Researcher: The target is a DUF4440 domain-containing protein from Pseudomonas.

Target sequence: MQSGEPQQVAALYSDDAILLPTLSSKPRLTAESRIDYFKGFLSKQPSGVLNTYHVTQGCNMVNLSGLYTFTFARTGEKVPARYSFTYRLDAGHWLIHSHHSSLLPGS

Starting antibody Fv, numbered sequentially along each chain: VH: EVQLQQSGADLVKPGASVKLSCTASGFSFLLLIMHWVKQRPEQGLEWIGRIISLSGRTKYDPKFQGKATITTDTSSNTAYLQLSSLTSEDTAVYYCASSFPLPWIKQFYWGQGTSVTVSS VL: DIQMTQSPASLSASVGETVTITCRASGNIYNYLAWYQQKQGKSPQLLVYSASNRADGVPSRFSGSGSGTQYSLKINSLQPEDFGSYYCQHHRHNPLTFGGGTKLEIK

Structure prediction before any mutation:
């Protein structure tokens, strides 16, 4: 699991990125706070699938929004959720600038 | 929806090269990771490699190092697979597939495949 | 590099029977394993992600299981539309290798 390294996952996000994670009420506005979140999240060995996706492209930004489901290998827990990723082009790399994820209603 | 359209079948001679194309629509090509997969008759699927469309950075299965070259043309939303020094072992169907650069999610969206026949 | 060993290479079964296909990884893949179905002349289609989660629209007669280096796909009560080839693929790290495949023929 490459995602067992919280720093590597957090590096997919820009320095000023906004992570609003499904499983924590705390917004993660710094690299350190995102790394802290991913330490807990990745310890559960997550993986997932996009159930749906919608793309909107702007200048140097792309939004990817839809439904995804993550599954934790350690617990078997399945989390259907809504997502919105906004990628920003930073120095030749698409980095996640905003990631909002929330549970599906009734789940 | 990501739609991948591959080039048509090729009949080529041993020793030649062939360049297969895979054009994406319905999504921002620069966001995609483009993969190539080989399937010989009566054989399974073999992952050849992938290219990050934005940067052009590649990774290959070592078995295909020196045989396969993956490139992109971002102006045409197209990824290419070039196969060199063709032999009968290169006769196969070649699939392109795309994936998103997402944490912990690896999900392929497949093209229809391109048949390559190497015959003298 | 992680190699996938899939068995059996071919399998004949009758409608209504239950079959099991297995994949062994040469190293721990932490449930980062997908199962695909490929009908003759078609591109592979995702059946199972994260070792045990059915993709949307996949019938409940398909189930995946396993952990570590040993994984299985079980098909209960085979239907005529289930014939074709089945492949596992790991997505632990590059190269993203496939198992050798299982050709399932329905009598």
């Amino acid at each position: 699991m490459q995602s067992g390294e919280p720093q590597q996952v957090a590096a997919l996000y820009s320095d000023d990125a906004i992570l609003l994670p499904t499983l924590s009420s705390k917004p993660r506005l710094t690299a350190e706070s995102r790394i802290d979140y991913f330490k807990g999240f990745l310890s559960k060995q997550p993986s997932g699938v996009l159930n749906t996706y919608h793309v909107t492209q702007g200048c140097n930004m792309v939004n990817l929004s839809g439904l995804y489901t993550f599954t934790f290998a350690r617990t078997g827990e399945k989390v259907p959720a809504r997502y919105s990723f906004t990628y920003r082009l930073d120095a030749g790399h698409w980095l996640i600038h905003s990631h909002h994820s929330s549970l599906l209603p009734g789940s | 929806e990501v739609q991948l359209q591959q080039s048509g079948a090729d009949l080529v001679k041993p020793g030649a090269s062939v360049k297969l194309s895979c054009t994406a629509s319905g999504f921002s090509f620069l966001l995609l990771i483009m993969h190539w997969v080989k399937q010989r008759p009566e054989q399974g699927l073999e992952w050849i490699g992938r290219i990050i469309s934005l940067s052009g950075r590649t990774k290959y299965d070592p078995k295909f190092q020196g045989k396969a070259t993956i490139t992109t043309d971002t102006s045409s939303n197209t990824a290419y697979l070039q196969l060199s020094s063709l032999t009968s072992e290169d006769t196969a169907v070649y699939y392109c597939a795309s994936s998103f650069p997402l944490p912990w999610i690896k999900q392929f969206y497949w093209g229809q495949g391109t048949s390559v026949t190497v015959s003298s | 590099d992680i190699q996938m060993t899939q068995s059996p290479a071919s399998l004949s079964a009758s409608v209504g029977e239950t079959v099991t296909i297995t994949c062994r990884a040469s190293g721990n893949i932490y449930n980062y394993l997908a199962w695909y179905q490929q009908k003759q002349g078609k591109s592979p289609q995702l059946l199972v992600y994260s070792a045990s989660n059915r993709a949307d629209g996949v019938p409940s007669r398909f189930s995946g299981s396993g952990s570590g280096t040993q994984y299985s796909l079980k098909i209960n009560s085979l239907q005529p539309e289930d014939f074709g080839s089945y492949y596992c693929q790991h997505h632990r790290h590059n190269p993203l290798t496939f198992g050798g495949g299982t050709k399932l023929e329905i009598k």

All structures and binding effects here are predicted by computation, not measured experimentally.

What happens with heavy-chain leucine 54 to alanine and tryptophan 104 to phenylalanine?

Modeller: The mutant comes out ahead in the prediction and becomes the reference. In CDR-H3, Phe104 keeps tryptophan's contacts with target Phe38 and Phe41 and adds Val9, Leu42, Pro46 and Phe70, suggesting that the smaller ring fits this hydrophobic pocket better. Ala54 gives up most of leucine's packing.

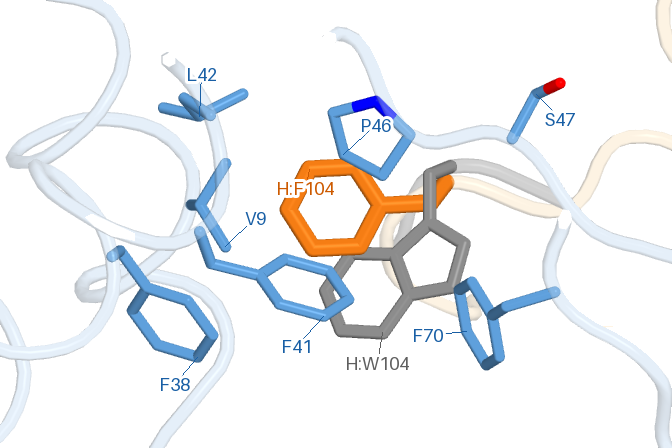
Heavy-chain tryptophan 104 to phenylalanine near target Phe38, Phe41 and Phe70, with old side chain gray, new orange and target blue. Dashes in these pictures mark polar contacts in a single prediction; the text counts only contacts that most of the models share.

Researcher: And heavy-chain leucine 102 to isoleucine, with light-chain tyrosine 30 to glycine and histidine 93 to asparagine?

Modeller: Computed binding goes up, and all three are kept. Ile102 touches target Leu50, Leu64 and Phe85 just as leucine does, and neither new light-chain residue makes steady contact, so the cause is unclear.

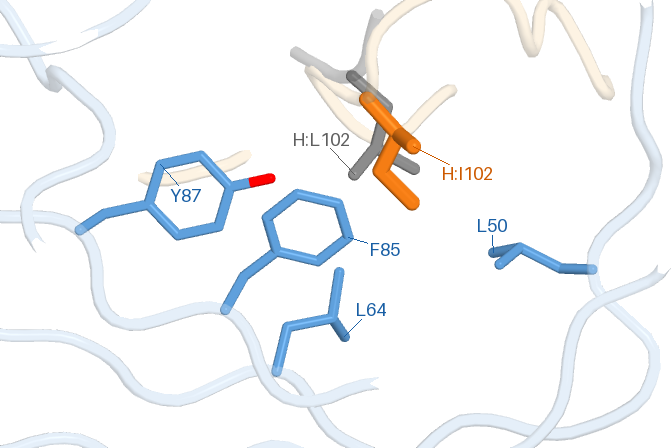
Heavy-chain leucine 102 to isoleucine beside target Leu50, Leu64 and Phe85.

Researcher: What about heavy-chain proline 101 to leucine, phenylalanine 104 to valine, isoleucine 105 to aspartate and tyrosine 109 to leucine?

Modeller: That ranks far worse, and the pose shifts. Val104 loses most of the pocket, Asp105 abandons target Val49, Leu50 and Phe70, and Leu109 leaves target Tyr53. Leu101 keeps its contacts. A smaller anchor and a charge beside hydrophobic residues are plausible causes.

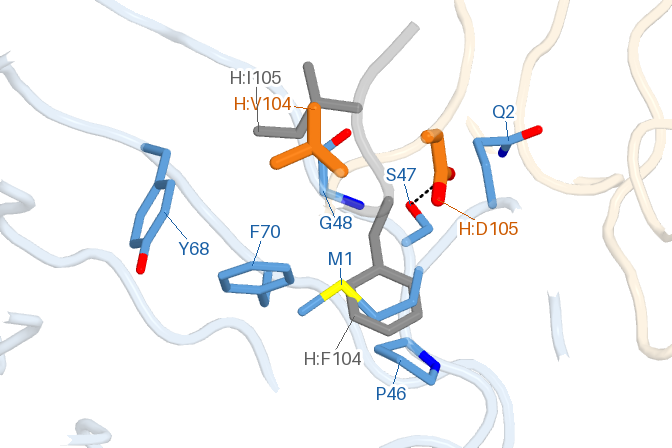
Heavy-chain phenylalanine 104 to valine and isoleucine 105 to aspartate near target Ser47, Gly48 and Phe70.

Researcher: Take heavy-chain serine 28 to threonine, proline 101 to leucine and glutamine 107 to asparagine, plus light-chain histidine 91 to asparagine.

Modeller: Predicted affinity is higher, making this the reference. Asn107 preserves the hydrogen bond to target Leu50's backbone and adds packing against Val49 and Leu50. Thr28 moves from target Gln57 to Val55, and heavy-chain Phe27 gains target Tyr53 and Leu64. With four mutations and a shifted pose, the credit cannot be assigned.

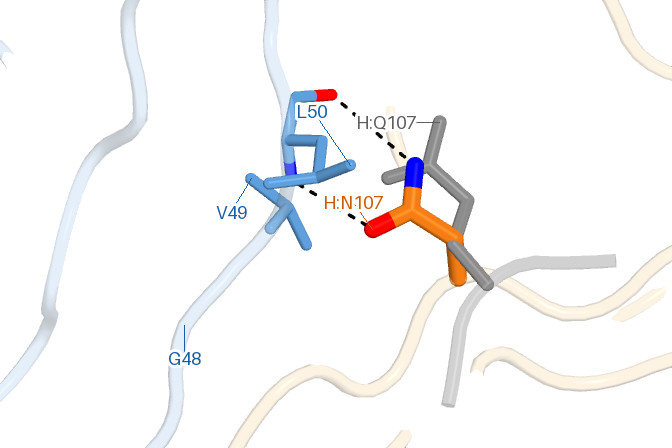
Heavy-chain glutamine 107 to asparagine beside target Val49 and Leu50.

Researcher: Heavy-chain asparagine 107 to aspartate with light-chain asparagine 53 to isoleucine?

Modeller: It ranks about the same, so the reference stays. Asp107 still bonds to target Leu50's backbone. Ile53 cannot hydrogen-bond to target Ser47 but still rests against Thr71.

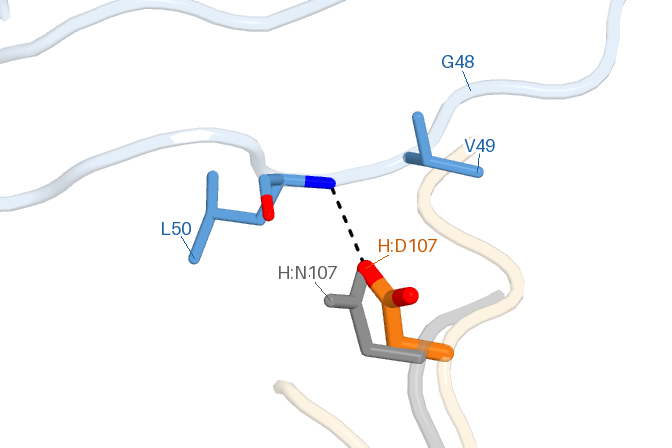
Heavy-chain asparagine 107 to aspartate beside target Val49 and Leu50.

Researcher: How about heavy-chain phenylalanine 27 to tyrosine and arginine 57 to serine, with light-chain asparagine 31 to arginine?

Modeller: The mutant falls far behind in the prediction. Phe27 in CDR-H1 lies against target Tyr53 and Leu64, whereas Tyr27 only grazes Val55 and Gln57. Its hydroxyl may be hard to bury there. The other two positions have little contact to lose.

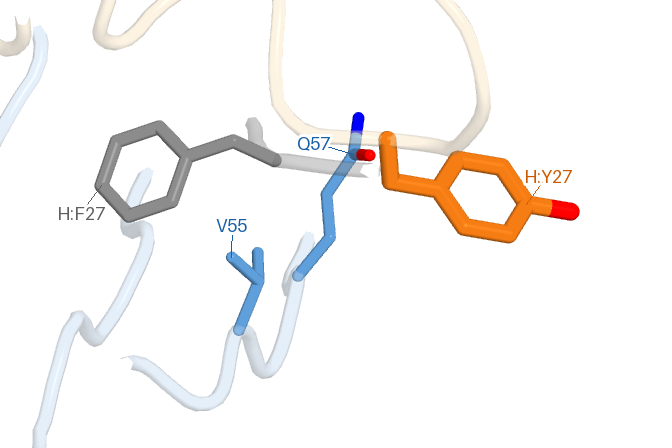
Heavy-chain phenylalanine 27 to tyrosine near target Val55 and Gln57, with the old binder overlaid on the new pose.

Researcher: And heavy-chain arginine 57 to threonine, isoleucine 105 to valine and lysine 106 to leucine?

Modeller: Computed binding is essentially unchanged, and none is kept. Val105 packs less widely but holds target Leu50 and gains a backbone bond to Met1. Leu106 retains the backbone bond to target Gly48, which needs no particular side chain.

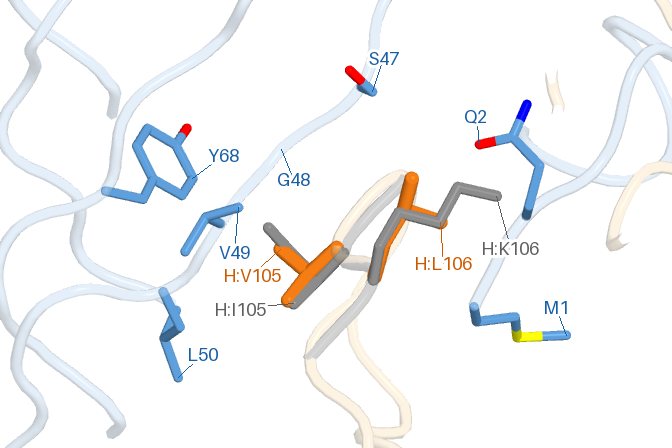
Heavy-chain isoleucine 105 to valine and lysine 106 to leucine near target Ser47, Gly48 and Leu50.

Researcher: What about heavy-chain leucine 31 to valine and asparagine 107 to serine?

Modeller: It underperforms badly in silico. The shorter Ser107 loses the bond to target Leu50. Val31 still reaches target Tyr87 and adds Val62, but nearby heavy-chain Gly26, Phe27 and Thr28 lose contacts. Either mutation could be responsible.

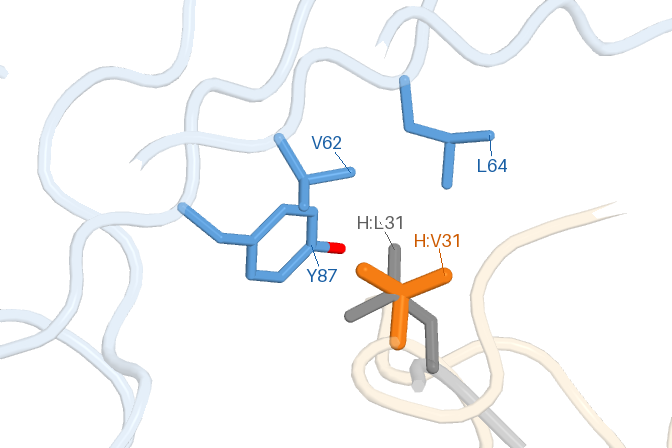
Heavy-chain leucine 31 to valine near target Val62, Leu64 and Tyr87.

Researcher: Heavy-chain isoleucine 33 to leucine with light-chain asparagine 31 to serine?

Modeller: The prediction is level, and the reference stands. Leu33 loses contact with target Met1, apparently at little cost, while Ser31, like asparagine, only brushes target Gln45.

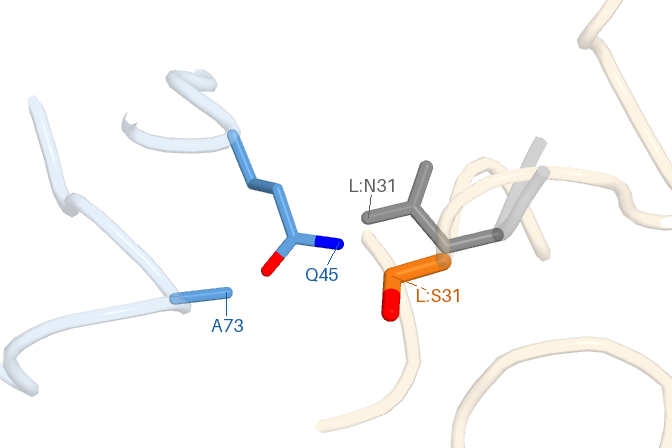
Light-chain asparagine 31 to serine near target Gln45 and Ala73.

Researcher: Consider heavy-chain glycine 26 to isoleucine, leucine 30 to histidine and leucine 101 to alanine, plus light-chain tyrosine 32 to threonine.

Modeller: Predicted affinity is much lower. Ile26 loses glycine's backbone bond to target Tyr53, and Phe27 is displaced. Thr32 lacks tyrosine's reach to target Ser3 and Gly4. His30 and Ala101 keep their contacts, making them less likely causes.

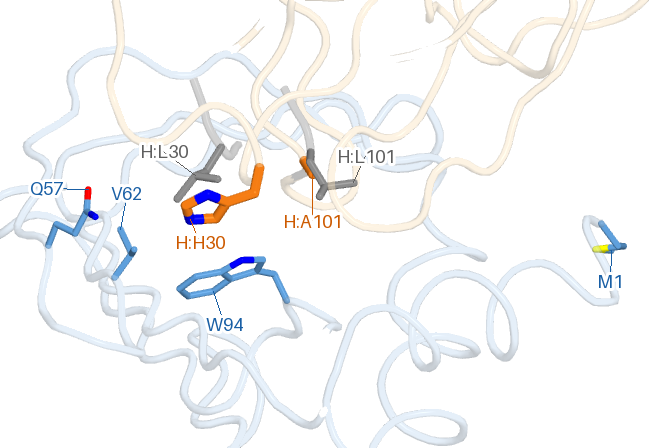
Heavy-chain leucine 30 to histidine and leucine 101 to alanine, with target Met1, Val62 and Trp94.

Researcher: And heavy-chain proline 103 to leucine, with light-chain tyrosine 49 to isoleucine and serine 50 to alanine?

Modeller: This ranks worse. Leu103 trades target Tyr13 and Ile96 for Val9 and Phe38, and its neighbour Phe104 loses Phe38, perhaps through crowding. Both light-chain mutations loosen the hold on target Ser47, with alanine unable to make serine's hydrogen bond.

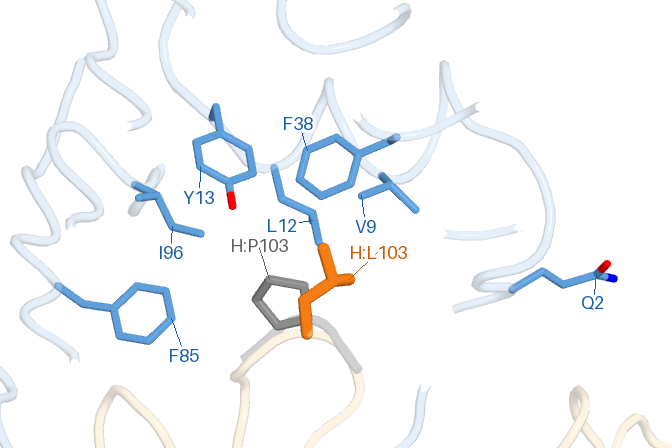
Heavy-chain proline 103 to leucine among target Val9, Leu12, Tyr13 and Phe38.

Researcher: What about heavy-chain phenylalanine 27 to valine, threonine 28 to tyrosine and isoleucine 102 to aspartate?

Modeller: Computed binding drops sharply. Asp102 loses target Leu50 and Leu64 and scarcely meets Phe85, as expected for a charge in a hydrophobic patch. Val27 also loses Leu64. Tyr28 finds new partners, including target Trp94, evidently without compensating.

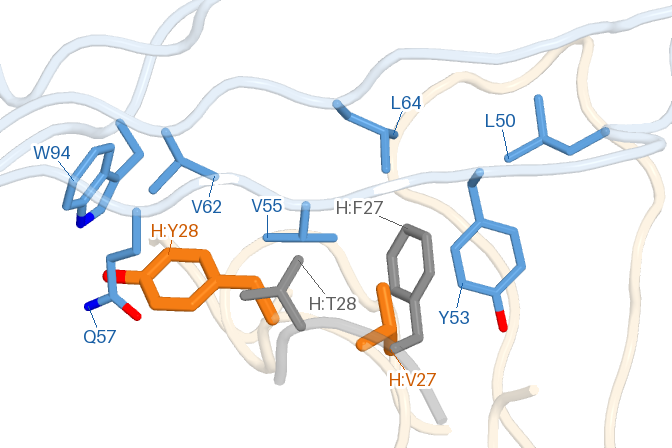
Heavy-chain phenylalanine 27 to valine and threonine 28 to tyrosine near target Tyr53, Val55 and Trp94.

Researcher: Suppose heavy-chain proline 103, phenylalanine 104 and isoleucine 105 all go to threonine, and light-chain asparagine 53 to glutamine?

Modeller: The mutant ranks far worse. The loop tip leaves its hydrophobic pocket and the pose shifts. Small polar side chains probably cannot fill that space, despite new hydrogen bonds from Thr105 to target Gly48 and Gln53 to target Lys78.

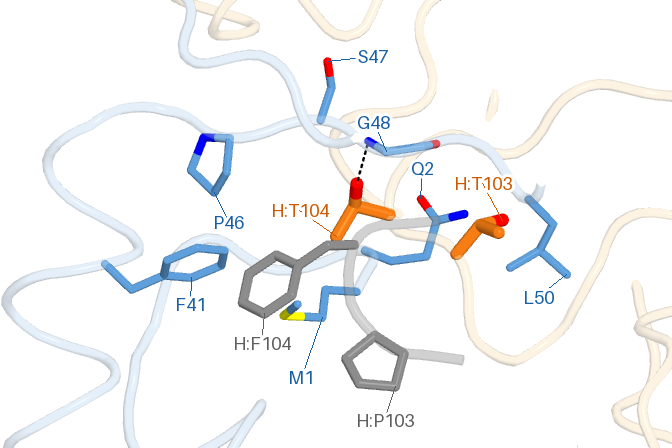
Heavy-chain proline 103 and phenylalanine 104 to threonine near target Phe41, Pro46 and Leu50.

Researcher: Heavy-chain leucine 31 to glutamate with asparagine 107 to isoleucine?

Modeller: It comes out far behind in the prediction. Glu31 loses target Tyr87, and Ile107 has no polar group for Leu50's backbone. Heavy-chain Lys106 also loses its bond to target Gly48, suggesting that this stretch of loop loosens.

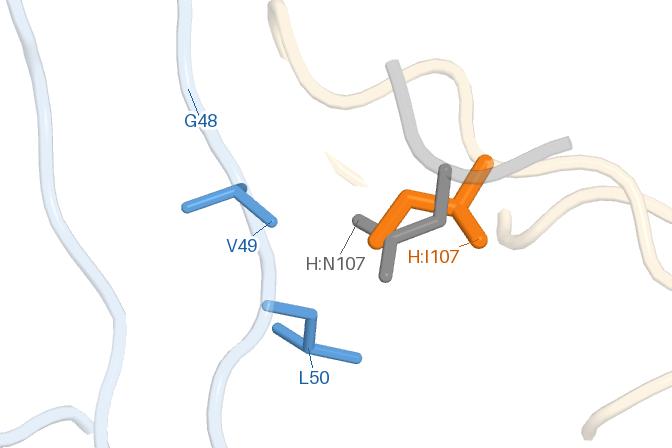
Heavy-chain asparagine 107 to isoleucine beside target Val49 and Leu50.

Researcher: And heavy-chain threonine 28 to valine and isoleucine 102 to phenylalanine, with light-chain tyrosine 49 to leucine?

Modeller: Predicted affinity is lower. Val28 keeps target Val55 and Phe102 even adds Tyr87, but Leu49 and two other antibody residues lose target Ser47. That loss, or strain from the bulkier ring, could explain it.

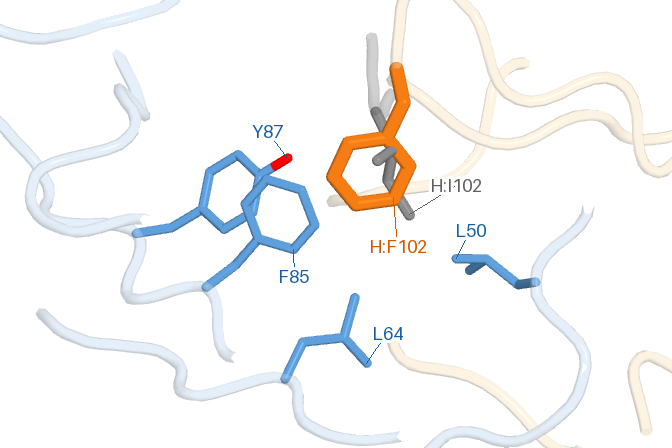
Heavy-chain isoleucine 102 to phenylalanine among target Leu50, Leu64, Phe85 and Tyr87.

Researcher: How about heavy-chain serine 55 to asparagine and lysine 106 to serine, with light-chain asparagine 31 to tyrosine?

Modeller: It outperforms the reference in silico and replaces it. Ser106 keeps the backbone bond to target Gly48 and adds hydrogen bonds to Gln2 and Ser47. Where asparagine hardly reaches, Tyr31 lies against target Gln45 and Pro46 and bonds to Pro46's backbone. Both may help, while Asn55 makes no steady contact.

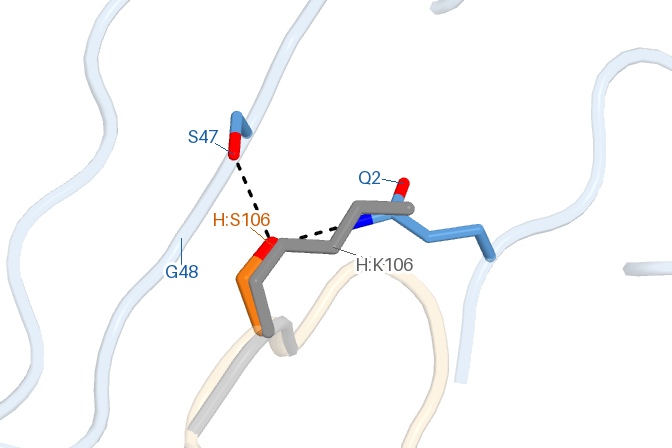
Heavy-chain lysine 106 to serine beside target Gln2, Ser47 and Gly48.

Researcher: Heavy-chain leucine 31 to valine with light-chain arginine 92 to threonine?

Modeller: Computed binding goes down steeply. Thr92 forfeits the salt bridge to target Glu5. Val31 swaps target Leu64 for Val62, and heavy-chain Gly26 and Phe27 again lose contacts. That repetition implicates valine, though it never appears alone.

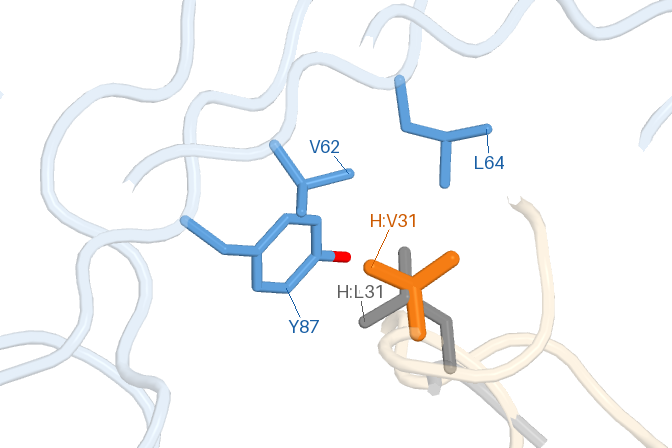
Heavy-chain leucine 31 to valine near target Val62, Leu64 and Tyr87.

Researcher: Which design is best overall?

Modeller: The reference that adds heavy-chain Asn55 and Ser106 and light-chain Tyr31. It ranks far better than the start, with a confidently predicted interface.

Its sequence: VH: EVQLQQSGADLVKPGASVKLSCTASGFTFLLLIMHWVKQRPEQGLEWIGRIISANGRTKYDPKFQGKATITTDTSSNTAYLQLSSLTSEDTAVYYCASSFLIPFISNFYWGQGTSVTVSS VL: DIQMTQSPASLSASVGETVTITCRASGNIGYYLAWYQQKQGKSPQLLVYSASNRADGVPSRFSGSGSGTQYSLKINSLQPEDFGSYYCQHNRNNPLTFGGGTKLEIK

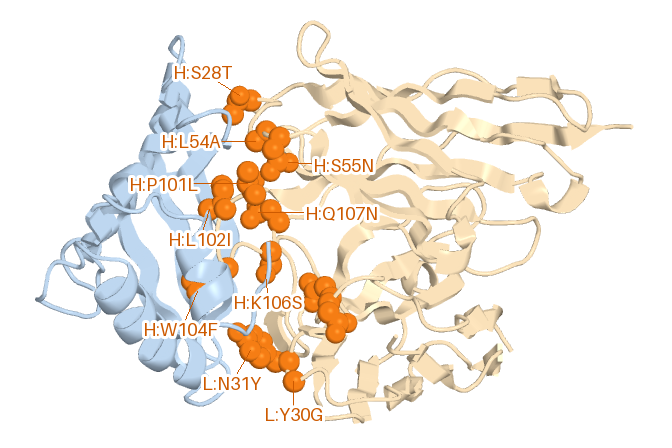
The final complex, with target pale blue, binder pale orange and side chains that differ from the start as orange spheres.

Researcher: What does this target want from a binder?

Modeller: The predictions favor a hydrophobic CDR-H3 tip: heavy-chain Ile102 against target Leu50, Leu64 and Phe85, Pro103 against Leu12 and Ile96, Phe104 in the pocket around Phe38 and Phe41, and isoleucine or valine at 105. Polar residues follow, with heavy-chain Ser106 bonding to target Ser47, and asparagine or aspartate at 107 bonding to Leu50's backbone.

Around that core, they favor heavy-chain Gly26, Phe27 and Leu31 near target Tyr53, Leu64 and Tyr87, light-chain tyrosines at 31, 32 and 49, and light-chain Arg92 opposite target Glu5. Although the mutations come in groups, the pattern argues against charged or small polar residues at the tip, shrinking heavy-chain Phe104 or Leu31, replacing Phe27, and losing the hydrogen bond at 107.